# Designing a nanobody against a transglycosylase SLT domain-containing protein

The target is a transglycosylase SLT domain-containing protein from a Verrucomicrobiales bacterium.

Target sequence: MIQKAKPRGSAIVTNFTSAARPRARLSCSTSSPTRRRNRTWPSANPAWPSAWPRNWPPGGNRAAPAPPATIIDVRRRRPKRRWLRWLLLLIVIDAAAFYWWWNNQVERRYNGIIRDAAAEFGVEHALIKAVIWQESRFDEKAVGQAGEIGLMQLMELAAFEWADEHGVHDFEYAHVFDPRTNILAGTYYLKTRLARYPRADDPLPYALADYNAGRAHVLRWAKEAARTNSALFLQNMDYPGTRRYIDQVTQRRDHYR

Starting nanobody, numbered sequentially along the chain: QVQLQESGGGLVQPGGSLRLSCAASGSISSDDYVGWYRQAPGKQREPVAISPDEDNTVYAEPVKGRFTISRDNAQNKVYLQMNSLKPEDTAVYYCWLVRMSSLTESWGQGTQVTVSS

Modelled complex:
Amino acid sequence: MIQKAKPRGSAIVTNFTSAARPRARLSCSTSSPTRRRNRTWPSANPAWPSAWPRNWPPGGNRAAPAPPATIIDVRRRRPKRRWLRWLLLLIVIDAAAFYWWWNNQVERRYNGIIRDAAAEFGVEHALIKAVIWQESRFDEKAVGQAGEIGLMQLMELAAFEWADEHGVHDFEYAHVFDPRTNILAGTYYLKTRLARYPRADDPLPYALADYNAGRAHVLRWAKEAARTNSALFLQNMDYPGTRRYIDQVTQRRDHYR
Amino acid sequence: QVQLQESGGGLVQPGGSLRLSCAASGSISSDDYVGWYRQAPGKQREPVAISPDEDNTVYAEPVKGRFTISRDNAQNKVYLQMNSLKPEDTAVYYCWLVRMSSLTESWGQGTQVTVSS
């Protein structure tokens, strides 16, 4: 087992796996609609004497109110409100369609590079793509809290591991902002993690845990029967973020197949 | 290649504050990455705060909520406001810039920050 991998779990590195929380969900959209609520209605007050005129405050002492209601409705009420709702619905539908189309274009942008890396390193292309989705959502400019760079969120030591092994001259860490360089180096890193667990019934959970949390934690979780039984390995894992990472990458890989 | 010069380091008591400044010799584009790294004695250099563009910032977990990076592209400067300093923050702090048009890194020479009672 050749290993040059560097452990990442100890550095509080939380790739995108732990963060994924919505922003500012708090919304100040204070919607307090009660304004319309005071339009109460109906409760007539009939418990009172039956001889009372129904027009209490009995129209007896008061003329029927003069209702200028017709003025208001004229402009806006019925037809204007309906077309406004249809307009809003169209805007929402168009925005959703554009957003879906845009996300589809983003995900396709790197398919050629992913296939090249898959062919070079013998790593399934759907897995590479799932890792990119999980790590950066295809944002080639992403930078993580521990300084991870780009599509596959590479640490400096992982990038230099690839560069050294492949004789890349004049290599600098910033070069992994380049999508091809990032995917090649990241796929090599993923390959070496997959190769560490040849005796497992499924090396993928081990390799993804190694990728996300680091080897020291993988060795702690892979005791005894869990060295070869991936279901037991997953049960031993006490990092919910890493478990979620594995689940999300695996589901996404199945989606891209 | 852009040259970077840090200033504002020094000795401060725990709980104190410092503001680091970094002057760049060339213009900083809104797409350029700027940031601060630190290196404590005997440790590897680690990121502290990174601004990938004018609108976004990323902080290392130990400093989140205490440190604030800002940039002034018109003045070609980058700042790091450090509040509630702890002895663990003692390190040499380096300014960092990546020119995205050429994928070129630039590093400052570093400024010492010491937090000691």

All structures and outcomes here are computed predictions, and none has been tested by experiment.

## CDR2 and CDR3 contacts

Q: In what direction, if any, would V58T/E105F move predicted binding to the target?

A: Sharply downward from the starting design, which is the first incumbent. There, Val58 in CDR2 rests against the target's Gln145, while Glu105 in CDR3 touches the target's Ala174 and sits near the like charge of Glu172. The mutant has no reliable docked structure, and the harm cannot be assigned to either the new hydroxyl or the new ring.

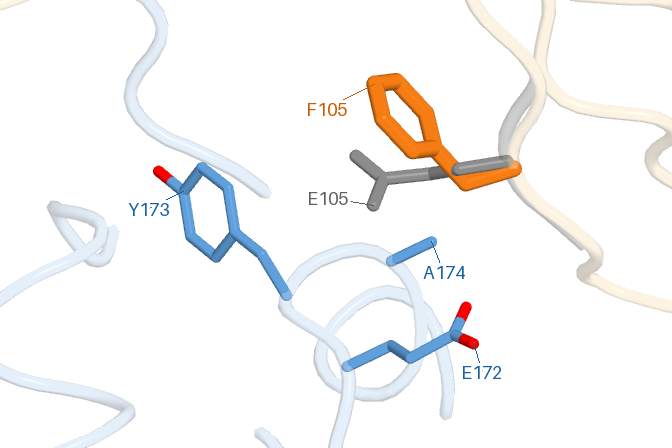
E105F is overlaid on the earlier pose near Glu172, Tyr173 and Ala174, with the old side chain gray, the new one orange and target residues blue. Throughout, dashed lines are the polar contacts of just the one model drawn; the description keeps to bonds found in a majority of the models.

Q: Should V98Y be considered a gain-of-binding mutant?

A: No, it is predicted to lose binding heavily. The binder's Val98, in CDR3, nestles against Ala174 and Phe177 on a target helix. With tyrosine there, no convincing complex forms, perhaps because the large ring does not fit a space that suits valine.

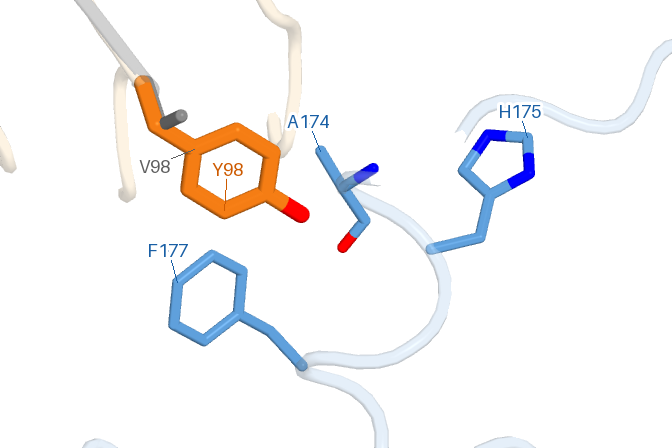
V98Y is overlaid on the earlier pose beside the target's Ala174, His175 and Phe177.

## Around the target's Phe177

Q: Does Y33L/V98K weaken or strengthen predicted binding?

A: It weakens it greatly, leaving the binder's placement uncertain. Tyr33 in CDR1 hydrogen-bonds to the backbone of the target's Lys141 and lies against Lys141, Val143 and Phe177. Leucine cannot make that bond, and lysine at 98 brings a charge to a nonpolar patch. Either mutation could be responsible.

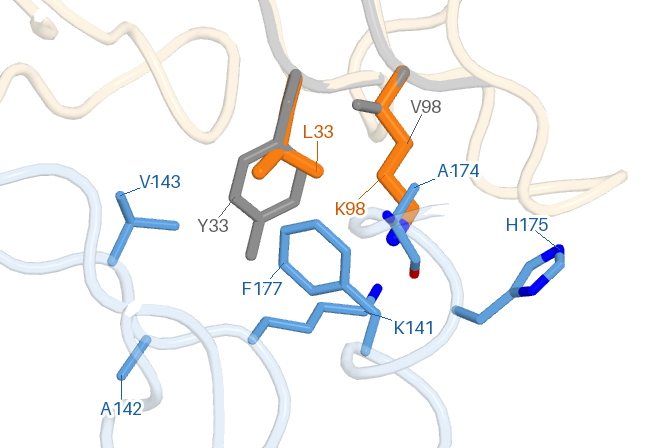
Y33L/V98K is overlaid on the earlier pose near the target's Lys141, Val143, Ala174 and Phe177.

Q: Which way, if at all, would V98T move modelled binding?

A: Far downward, with no dependable pose. Threonine has nearly the shape of valine but trades a methyl for a hydroxyl. This suggests that the contact with the target's Ala174 and Phe177 needs a nonpolar side chain as well as a compact one.

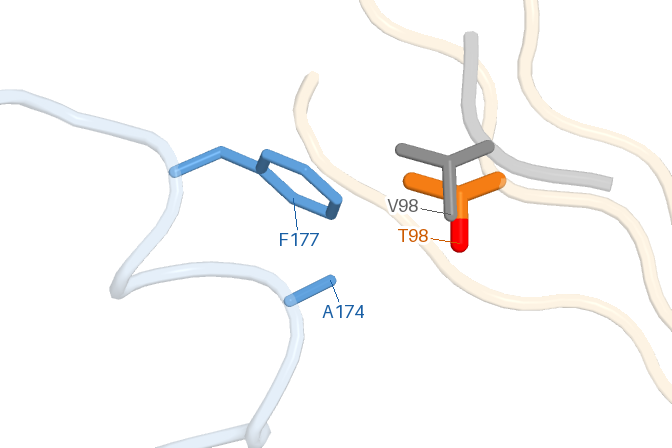
V98T is shown with the target's Ala174 and Phe177.

Q: Is L103P/E105D expected to be a gain-of-binding mutant?

A: No, a large loss is expected, and the binder finds no settled position. In the incumbent, Leu103 of CDR3 leans on the target's Asp178. Proline could distort the loop, while aspartate at 105 retains the negative charge that lay near the target's Glu172. Their effects cannot be separated.

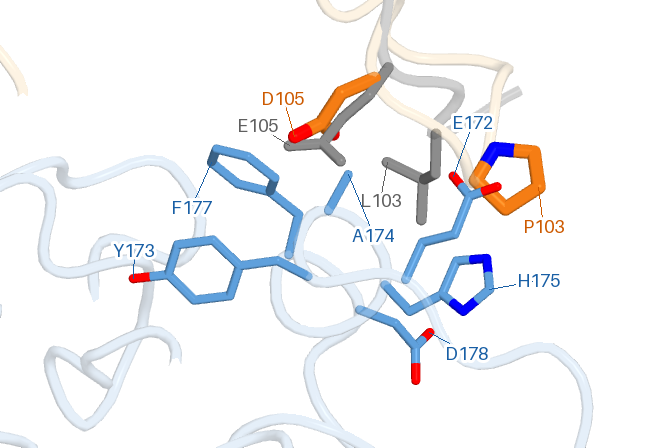
L103P/E105D is overlaid on the earlier pose along the target's Glu172, Ala174, His175 and Asp178.

Q: Does Y33D weaken or strengthen computed binding?

A: It weakens it severely, and no trustworthy complex emerges. Aspartate might seem a good partner for the target's Lys141, but Tyr33 also covers the target's Val143 and Phe177. A short, charged side chain is probably a poor neighbor for that nonpolar surface.

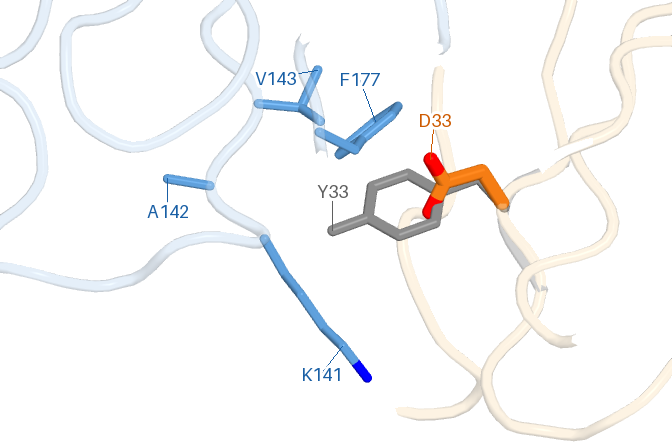
Y33D is overlaid on the earlier pose beside the target's Lys141, Val143 and Phe177.

## CDR3 near Glu172, and CDR1 near Lys141

Q: In what direction, if any, would S102T/E105T move predicted binding?

A: Upward, and this mutant becomes the incumbent. Position 102 in CDR3 has no lasting target contact before or after. Thr105 only grazes the target's Glu172 and Ala174, but the clash of like charges is gone. The binder shifts, and its framework Pro47 loses touch with the target's Gly147. Relief of repulsion is a plausible cause, though neither mutation is tested alone.

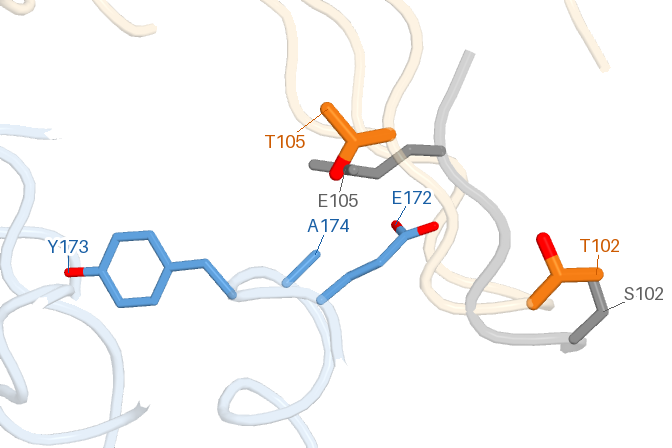
S102T/E105T is shown near the target's Glu172, Tyr173 and Ala174.

Q: Should Y33R/Y59K be considered a gain-of-binding mutant?

A: No, predicted binding falls far below the new incumbent's, with no clear docking arrangement. Arginine replaces the ring at 33 with a positive charge that may sit badly beside the target's Lys141 and Phe177. Tyr59 in CDR2 only brushes the target's Gln145 with its side chain, but its replacement may contribute too.

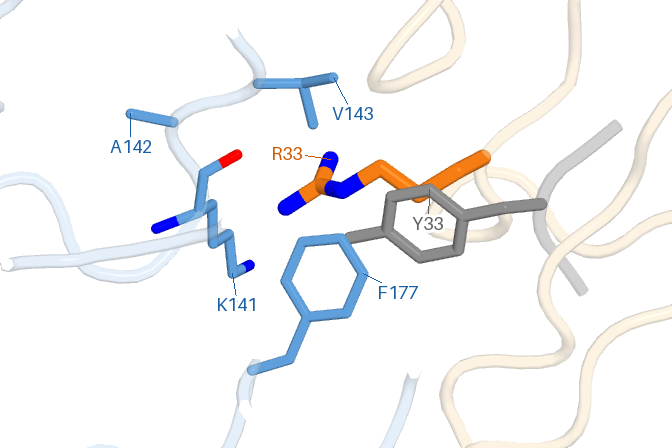
Y33R is shown with the target's Lys141, Val143 and Phe177.

Q: Does T104K weaken or strengthen modelled binding?

A: Neither; it is about steady, and the incumbent stays. Thr104 in CDR3 scarcely reaches the target's Glu172, whereas lysine forms a salt bridge with it as the pose shifts. The bridge may only repay the cost of ordering a flexible side chain and stripping water from the charges.

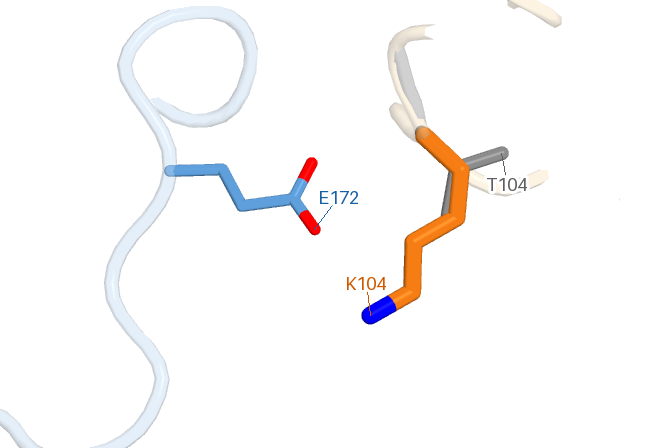
T104K is shown by the target's Glu172, with the old binder overlaid on the new pose.

## Along the target's loop from Asp139 to Gln145

Q: Which way, if at all, would V58H move predicted binding?

A: Steeply downward. The incumbent's Val58 sits against the target's Gln145, and with histidine the binder cannot be placed with confidence. A larger, more polar ring may be hard to accommodate beside this loop.

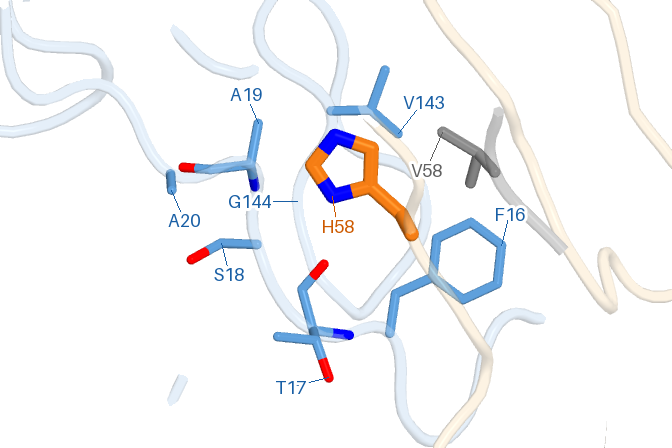
V58H is shown near the target's Thr17, Ser18, Val143 and Gly144.

Q: Is Y33N expected to gain binding?

A: No, it is expected to lose a great deal, and its docking is unresolved. Asparagine can form hydrogen bonds, but it offers little nonpolar surface to the target's Val143 and Phe177. Since it is neutral, charge alone seems unlikely to explain the earlier loss with aspartate.

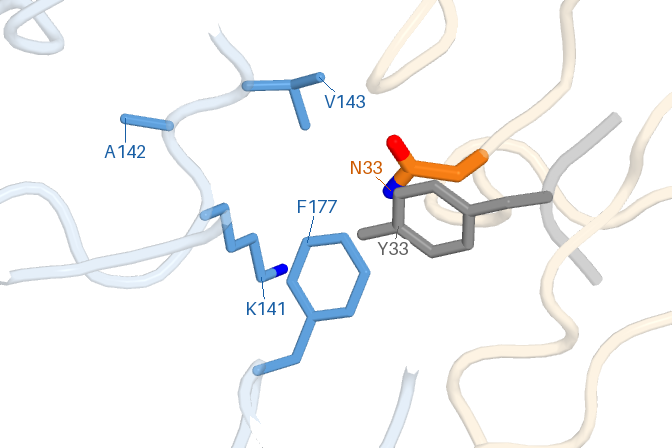
Y33N is shown with the target's Lys141, Val143 and Phe177.

Q: Does N56R weaken or strengthen computed binding?

A: It strengthens it, and N56R joins S102T/E105T in the incumbent. Asn56 in CDR2 has no persistent partner, while the longer arginine reaches the target's Asp139 to form a salt bridge. The pose shifts, and the backbones of the binder's Asp31 and Pro52 gain hydrogen bonds to the target's Lys141, although Val98 slips off the target's Ala174. The benefit may come from the bridge and the reseating together.

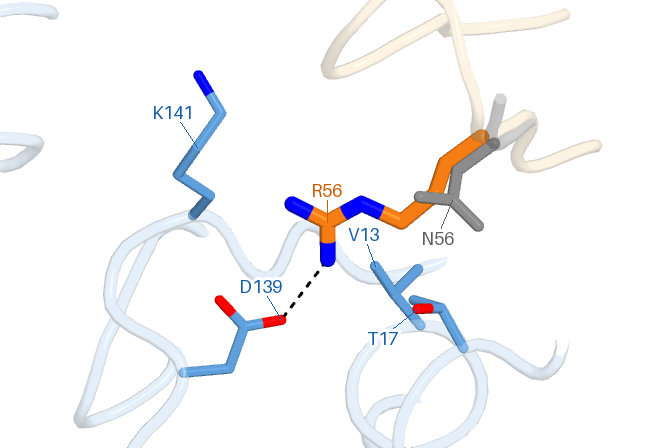
N56R is shown near the target's Thr17, Asp139 and Lys141, with the old binder overlaid on the new pose.

## The CDR3 tip and the CDR2 flank

Q: In what direction, if any, would M100Y/L103S move predicted binding?

A: Strongly downward. In the incumbent's CDR3, Met100 lies on the target's Phe177 and Leu103 on its His175. Tyr100 instead hydrogen-bonds to the target's Glu140 and rests on Lys141, while Ser103 only skims Ala174, His175 and Asp178. The binder's Val98 regains Ala174, but its Tyr33 loses the bond to the Lys141 backbone. The new contacts apparently fail to replace the nonpolar packing, though neither mutation can be singled out.

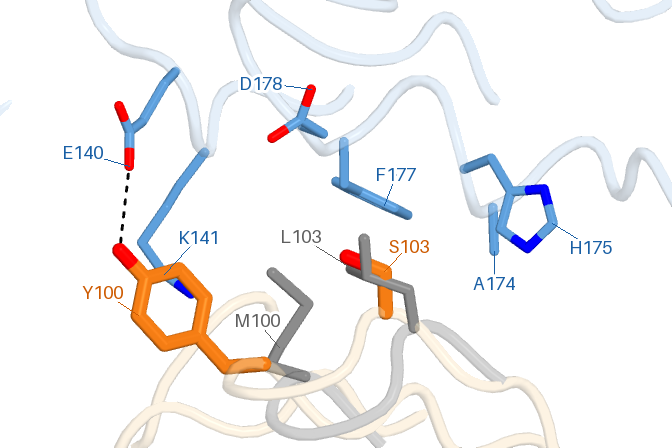
M100Y/L103S is shown with the target's Glu140, Lys141, His175, Phe177 and Asp178.

Q: Should V58F be considered a gain-of-binding mutant?

A: No, it suffers a large predicted loss. Phenylalanine keeps valine's contact with the target's Gln145 and adds Gly144. The pose moves, and the binder's framework Glu61 now bonds to Gln145 through its backbone instead of its side chain. These contacts do not explain so large a drop, but taken with histidine, the result suggests that position 58 tolerates rings poorly.

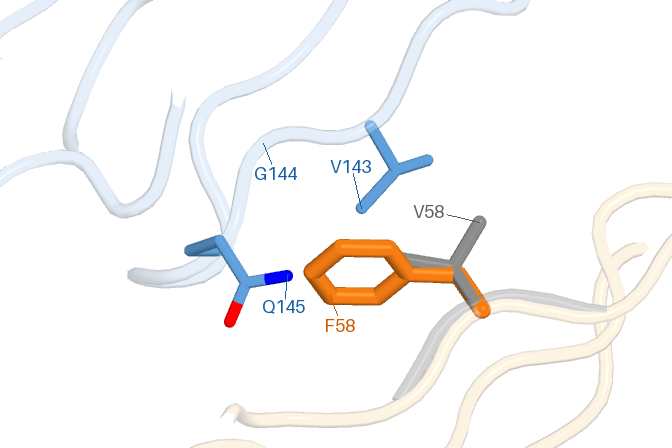
V58F is shown by the target's Val143, Gly144 and Gln145, with the old binder overlaid on the new pose.

## CDR1 and the target's Lys141

Q: Does Y33V weaken or strengthen predicted binding?

A: It strengthens it, and Y33V is carried into the incumbent. Valine gives up tyrosine's hydrogen bond and its contacts with the target's Lys141 and Val143, keeping only Phe177. Elsewhere in the binder, Asp31 gains a salt bridge to Lys141, Met100 settles against that lysine, and Val98 returns to Ala174, while Tyr59 loses a backbone hydrogen bond to Gln145.

A small nonpolar residue seems to preserve the Phe177 contact while freeing Lys141 for other partners. This may depend on Arg56, which the earlier mutants at 33 lack.

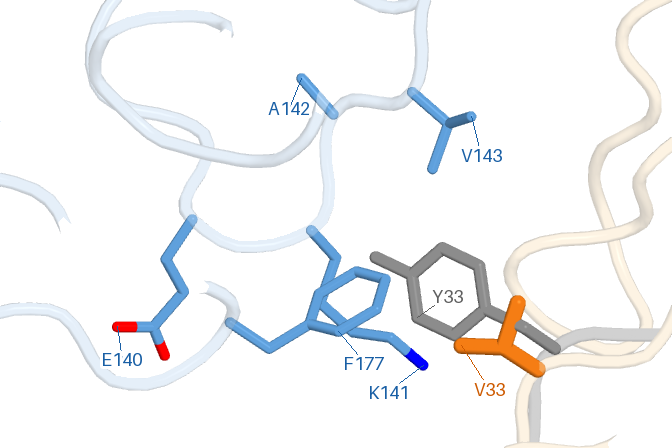
Y33V is shown with the target's Lys141, Val143 and Phe177.

Q: Which way, if at all, would S29D move modelled binding?

A: In no clear direction; it stays put, and so does the incumbent. Neither serine nor aspartate at this CDR1 position holds a contact with the target. The salt bridge from the binder's Asp31 to the target's Lys141 disappears, which suggests that this bridge alone is not decisive.

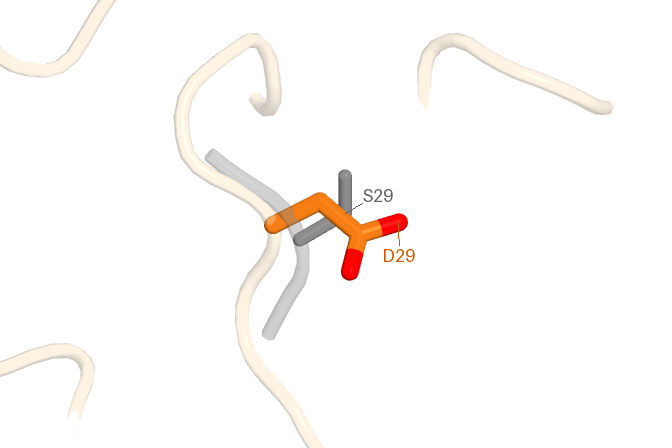
S29D is shown with no target residue close enough to draw.

Q: Is V33I expected to be a gain-of-binding mutant?

A: No, it is expected to lose binding, so valine stays. Isoleucine keeps the contact with the target's Phe177 and also reaches Lys141, and the binder's Tyr59 recovers its backbone bond to the target's Gln145. The added contacts do not account for the decline, though the extra carbon may crowd Lys141.

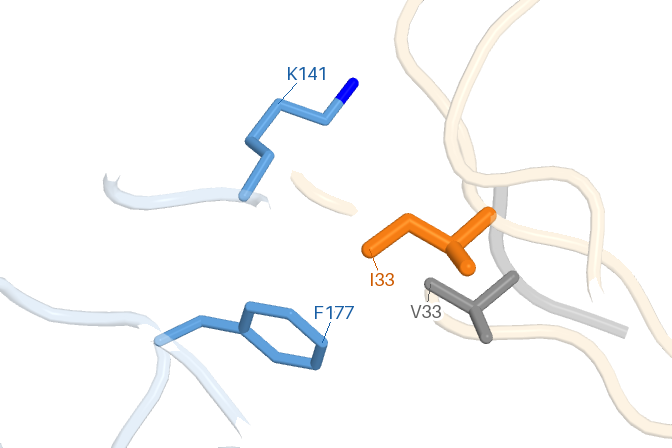
V33I is shown with the target's Lys141 and Phe177.

## What this target wants from a binder

The best design overall carries Y33V/N56R/S102T/E105T. Its interface is modelled with confidence, and it is predicted to bind far better than the starting nanobody.

Final sequence: QVQLQESGGGLVQPGGSLRLSCAASGSISSDDVVGWYRQAPGKQREPVAISPDEDRTVYAEPVKGRFTISRDNAQNKVYLQMNSLKPEDTAVYYCWLVRMSTLTTSWGQGTQVTVSS

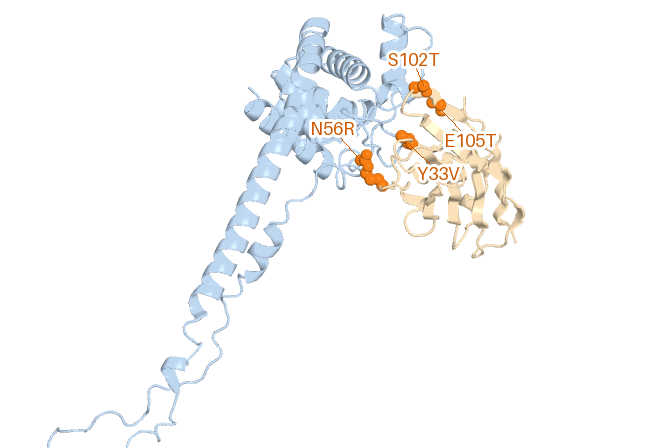
The final complex is shown with the target pale blue, the binder pale orange and the side chains that differ from the start as orange spheres.

The predictions favor nonpolar side chains around the target's Phe177, supplied by the binder's Val33, Val98 and Met100, with Leu103 alongside on the target's His175 and Asp178. Valine fares best of those tried at both 33 and 98. Tyrosine is workable at 33, but polar or charged residues such as asparagine and aspartate are disfavored, and even isoleucine falls short of valine. At 98, both added bulk and a hydroxyl appear costly.

Along the target's loop, the models favor Arg56 paired with Asp139, and compact Val58, rather than a ring, against Gln145. The binder's Asp31 and Pro52 hold Lys141, its Ile50 and Pro52 cover Val143, its Pro47 meets Ala146, and its Glu61 bonds to Gln145, although these positions are never mutated.

Near the target's Glu172, the favored design has neutral Thr105, which bonds to it through the backbone. An acid at 105 is probably best avoided, though the evidence comes only from paired mutations. Extra contacts do not guarantee stronger predicted binding: a salt bridge from 104 changes little, and larger side chains at 58, or in place of Val33, touch more of the target yet fare worse.